The target was thymidine kinase from Pseudomonas, an enzyme that phosphorylates thymidine for use in DNA synthesis.

Target sequence: MQVQVISGEMATGKTTRLRAIQAELERQGLPAEIHVGANCTTPYFVNLVRDQAMTGAKYFLADDCTQFQIKAVMELKAQGLRSGIPSDFVMHLVRQA

The starting design was a 63-residue minibinder: NRELEELLEEFPRFVRAFLRRLREIAARPRGGEPPSADERRQLRDEIAYGRQLAREIIAALAA

Computed backbone of the complex, before any changes:
Amino acid sequence: MQVQVISGEMATGKTTRLRAIQAELERQGLPAEIHVGANCTTPYFVNLVRDQAMTGAKYFLADDCTQFQIKAVMELKAQGLRSGIPSDFVMHLVRQA
Amino acid sequence: NRELEELLEEFPRFVRAFLRRLREIAARPRGGEPPSADERRQLRDEIAYGRQLAREIIAALAA
Repeated sequence: MQVQVISGEMATGKTTRLRAIQAELERQGLPAEIHVGANCTTPYFVNLVRDQAMTGAKYFLADDCTQFQIKAVMELKAQGLRSGIPSDFVMHLVRQA
Repeated sequence: NRELEELLEEFPRFVRAFLRRLREIAARPRGGEPPSADERRQLRDEIAYGRQLAREIIAALAA
């Protein structure tokens, strides 16, 4: 599992980059839902990640992620293959301001 | 105390997000889908997480 935390130098740049990734996935006919971290508890957020990886999806997109959610995802990444998540699965996360 | 401040930000956000999920489940049509066994287990895990946050806050206040 690879984790890309989208860091923005400008207030609007982070969401714009996430939307660009979404648009590219949609052009490929791939699932492109952007999850809202602020609407999830941290355990529920991790469960969404596992569920999406189990469907065979290669990407997970989320906006408004809390520092606790990002920490939980990094712990999941640190488990490596023990997580059950493929090594080529990519998360694109925007941190809440 | 930065750790306490982080926990005090996380706890209310957790409560809001958890209550949002409970309201969504309660709003399902009566003949619709009741919570599955996996959903009930996930709700229990979320409750345990919330209880742990509260314990950490209390410990940080006592330090």

The site spanned two stretches of the target, both mostly helical. One ran from G37 to N47 and offered the hydroxyls of T41 and T42 and the rings of P43 and Y44. The other included T66, Q67 and the aromatic F68. The binder's first helix reached both stretches, while its second lay mainly against the former.

Each mutation was made on the best design so far, called the reference. All structures and outcomes were computed, not measured in experiments.

## Design 1: E10Y

Following E10Y in helix 1, the complex showed impaired predicted binding. The glutamate had hydrogen-bonded to target T42 and rested against F68. With tyrosine, the binder could not be placed reliably, so disruption of that bond was only a plausible explanation.

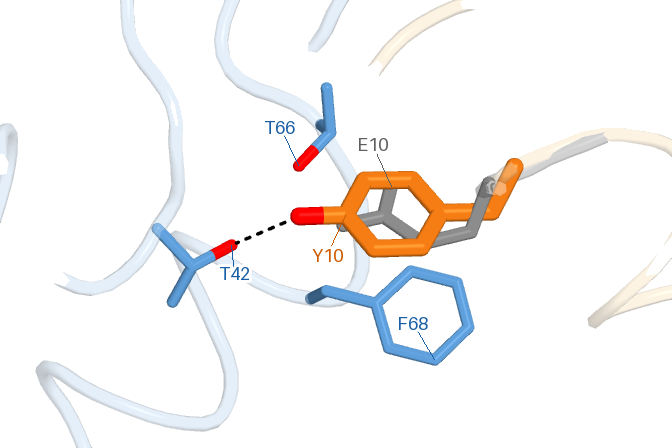
E10Y is shown with the old side chain in gray, the new one in orange, and target T42, T66 and F68 in blue. In every panel, a dashed line is a polar contact in that particular model; the text goes by what most predictions agree on, which may be fewer bonds.

## Design 2: E10S

Variant E10S was modelled as a severely compromised binder, and its position on the target was also uncertain. Serine can form hydrogen bonds, but it lacks glutamate's reach and charge, either of which may have mattered near target T42.

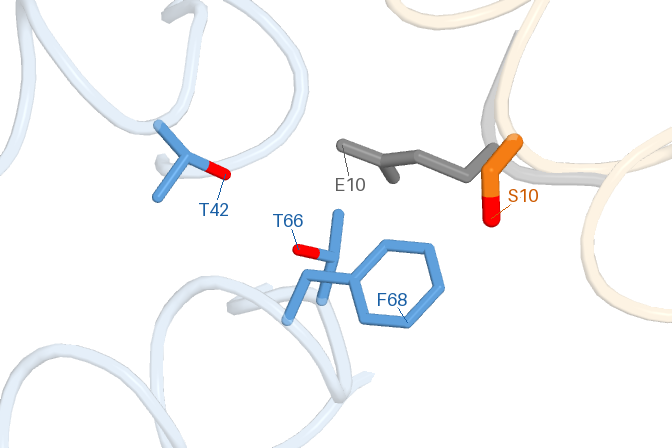
E10S is shown beside target T42, T66 and F68.

## Design 3: L53A

The predicted effect of L53A on binding, judged against the reference, was a reduction. This helix 2 leucine had only grazed target F68, and alanine made no consistent contact. So small a loss hardly explained the result; leucine may also have supported the binder's own fold.

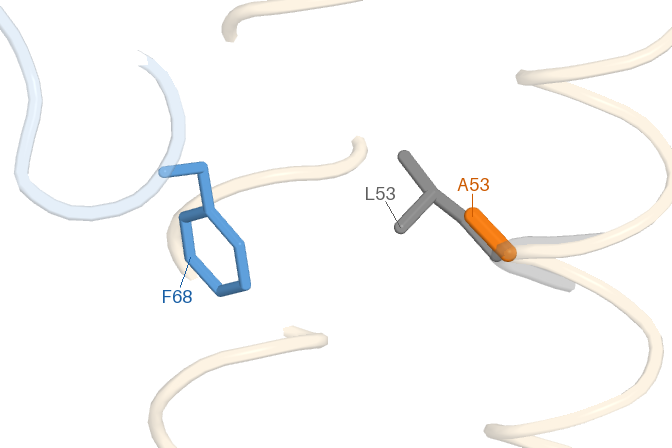
L53A appears with target F68.

## Design 4: E6W

With E6W, the design ranked below the reference in predicted binding. The helix 1 glutamate had lain against target Q67 and F68. The variant had no dependable placement, perhaps because tryptophan was too bulky there.

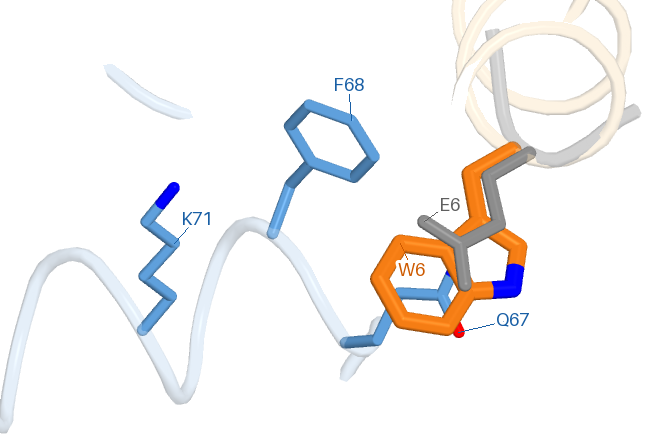
E6W is drawn with target Q67, F68 and K71.

## Design 5: A17P

The computed outcome of A17P for engagement of the target was a loss. Alanine had nestled against target C40 and T41, whereas the variant's binding geometry was unresolved. Proline cannot donate a backbone hydrogen bond and probably disturbed helix 1.

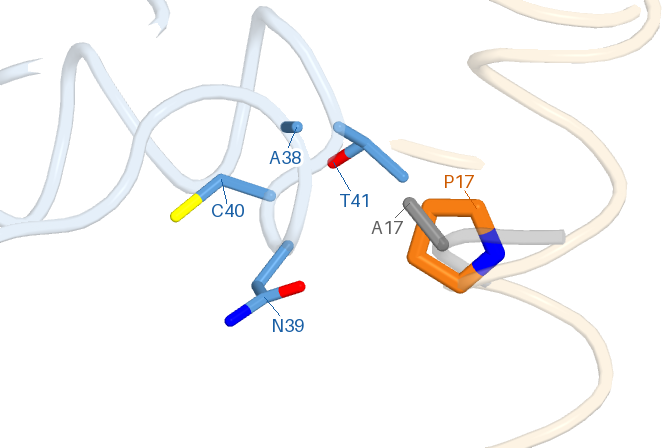
A17P is shown with target A38, N39, C40 and T41.

## Design 6: E6Y

With E6Y installed, the binder was expected to prove inferior. Tyrosine touched target Q67 and F68 just as glutamate had, so the contacts did not explain the decline. Together with E6W, it suggested that large rings fit this position poorly.

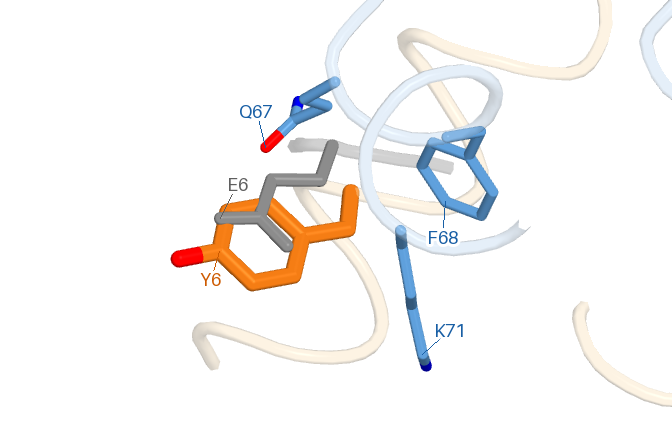
E6Y appears beside target Q67, F68 and K71.

## Design 7: R2F

Following R2F, the complex showed improved predicted binding, and this design became the reference. Arginine, in the binder's N-terminal loop, had made no lasting contact, while phenylalanine settled against target Q67, F68 and K71. The gain could have come from the new packing or simply from removing a positive charge near that lysine.

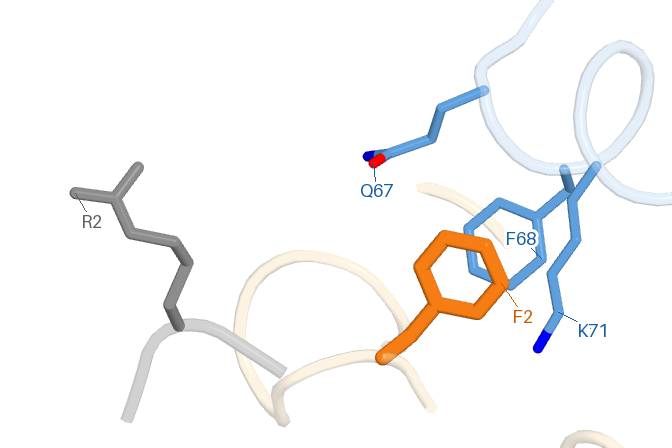
R2F is shown with target Q67, F68 and K71, with the old binder overlaid on the new pose.

## Design 8: A17L

Variant A17L behaved as a greatly improved binder in the predictions and was carried forward with R2F. Leucine kept alanine's contacts with target C40 and T41 and also reached N39. It probably filled the space along this loop more fully, while suiting a helix as proline had not.

Elsewhere, binder R20 lost its contacts with target N39, and binder Q42 traded a hydrogen bond to the target's P43 backbone for one to N47.

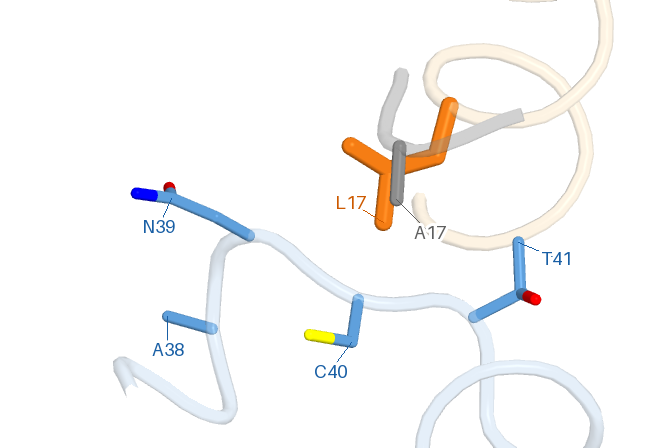
A17L is drawn with target A38, N39, C40 and T41.

## Design 9: D45S

Judged against the reference, the predicted effect of D45S on binding was about neutral, and it was not kept. The helix 2 aspartate had brushed target P43 and N47, while serine brushed only P43. The hydrogen bond from binder Q42 to target N47 also disappeared, at no evident cost.

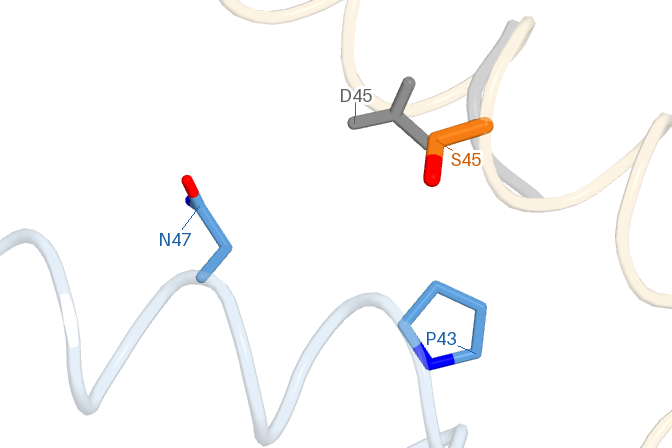
D45S appears with target P43 and N47.

## Design 10: Q42D

With Q42D, the design ranked above the reference in predicted binding, and the mutation joined R2F and A17L. Like glutamine, this helix 2 aspartate lay against target Y44 and hydrogen-bonded to N47.

The differences arose nearby, where binder R41 now touched target N47 and formed a salt bridge with D51. The shorter, acidic side chain may have helped position that arginine, outweighing a new close approach between the negative charges of binder D38 and target D51.

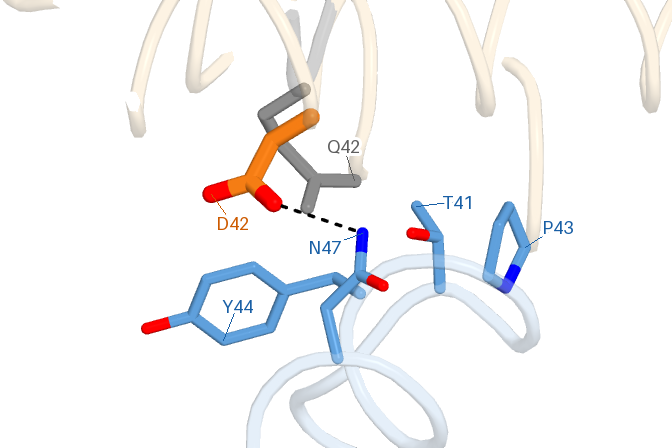
Q42D is shown with target T41, P43, Y44 and N47.

## Design 11: F2E

The computed outcome of F2E for target engagement was essentially no change, so phenylalanine stayed. Glutamate gave up the contacts with target Q67, F68 and K71 without a clear penalty. The earlier gain here may therefore have owed more to removing arginine than to adding a ring.

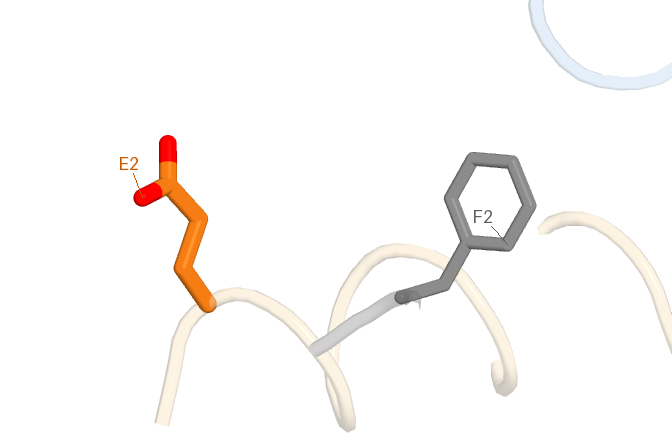
F2E is shown with the old binder overlaid on the new pose and no target residue close enough to draw.

## Design 12: E6A

With E6A installed, the binder was expected to prove roughly equivalent, and the reference stood. Alanine still touched target F68 but no longer Q67. Position 6 apparently tolerated a small, uncharged side chain better than a bulky one.

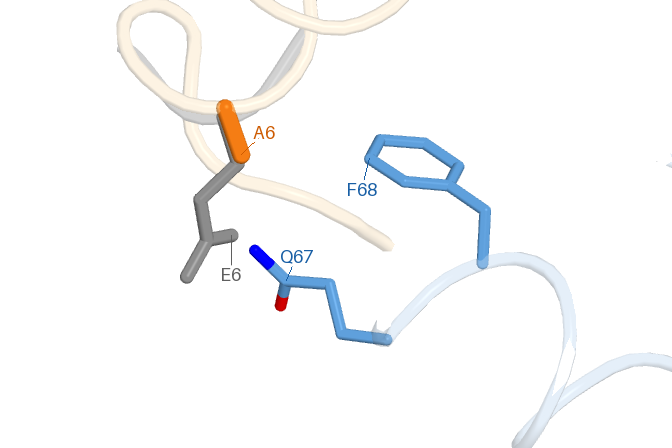
E6A appears beside target Q67 and F68.

## Design 13: R21P

Following R21P, the complex showed severely impaired predicted binding. Arginine had leaned on target Y44, whereas proline found no stable partner. Binder R13 and R41 also lost their packing against target T66 and N47, respectively, suggesting that a distorted helix 1 had unsettled the wider interface.

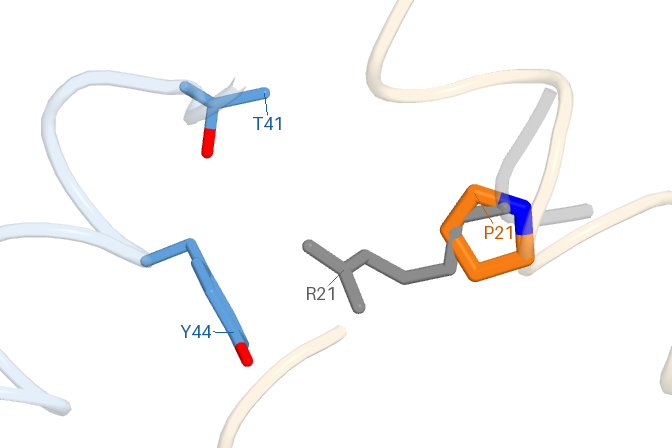
R21P is drawn with target T41 and Y44.

## Design 14: E46Y

Variant E46Y was modelled as a much weaker binder. The helix 2 glutamate had hydrogen-bonded to target T41 and packed against T41 and P43; tyrosine kept only the T41 packing.

The ring seemed to shift the whole binder, whose F2 and E6 lost target Q67 while its F14 lost target T41. New bonds from binder N1 and E6 to target K71, and a contact from binder Y49 to target T41, did not compensate.

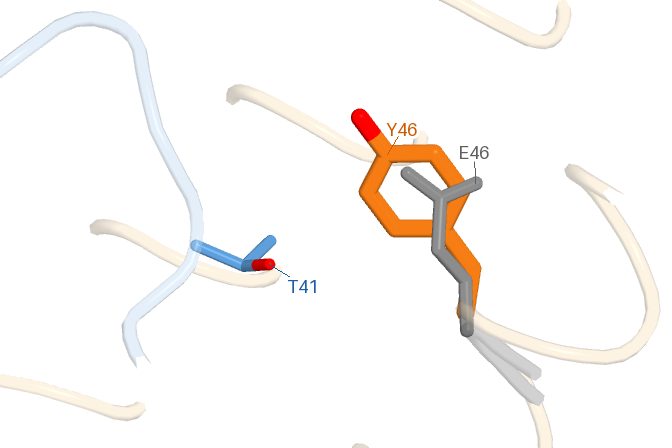
E46Y is shown with target T41, with the old binder overlaid on the new pose.

## Design 15: D45E

The predicted effect of D45E on binding was a reduction. In the current reference, binder D45 hydrogen-bonded to target N47, and the longer glutamate did the same. The contacts left this loss unexplained.

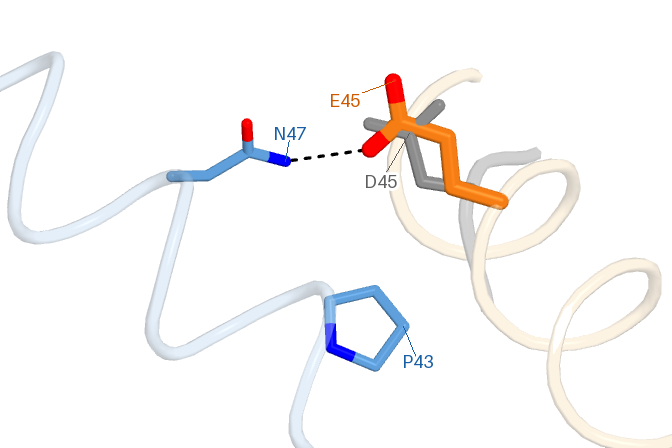
D45E appears with target P43 and N47.

## Design 16: E10I

With E10I, the design ranked far below the reference in predicted binding. No trustworthy arrangement of the complex emerged. Isoleucine's hydrocarbon might suit target F68, but it cannot reproduce glutamate's hydrogen bond to T42, which was probably the greater need.

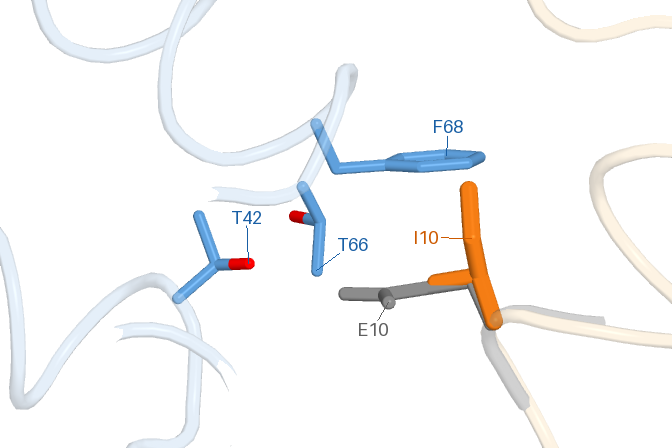
E10I is shown with target T42, T66 and F68, with the variant overlaid on the earlier design's pose.

## What the predictions favor

The best design combined R2F, A17L and Q42D. Its predicted binding was far better than the starting design's, and its interface was modelled with confidence.

Final sequence: NFELEELLEEFPRFVRLFLRRLREIAARPRGGEPPSADERRDLRDEIAYGRQLAREIIAALAA

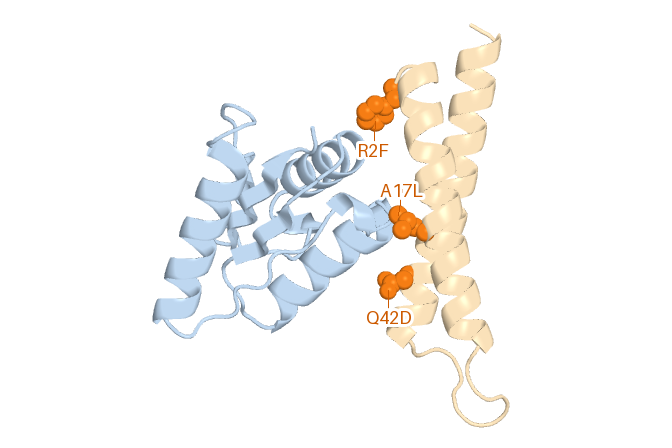
The final complex is shown with the target in pale blue, the binder in pale orange, and the side chains changed by R2F, A17L and Q42D as orange spheres.

The predictions favor a binder that meets the target's two central threonines with glutamates: binder E10 at target T42, and binder E46 at target T41. Beside them, leucine at binder position 17 covers target N39 to T41, and binder R21 rests on target Y44. Aspartate is preferred at binder position 42, facing target Y44 and N47, with the neighboring R41 paired with target D51.

The edge near target F68 appears more permissive. Binder position 2 accepts phenylalanine or glutamate, with arginine disfavored, and position 6 accepts glutamate or alanine. The predictions argue against replacing binder E10, putting large aromatics at 6 or 46, placing proline in helix 1, lengthening D45 to glutamate, or trimming L53 to alanine.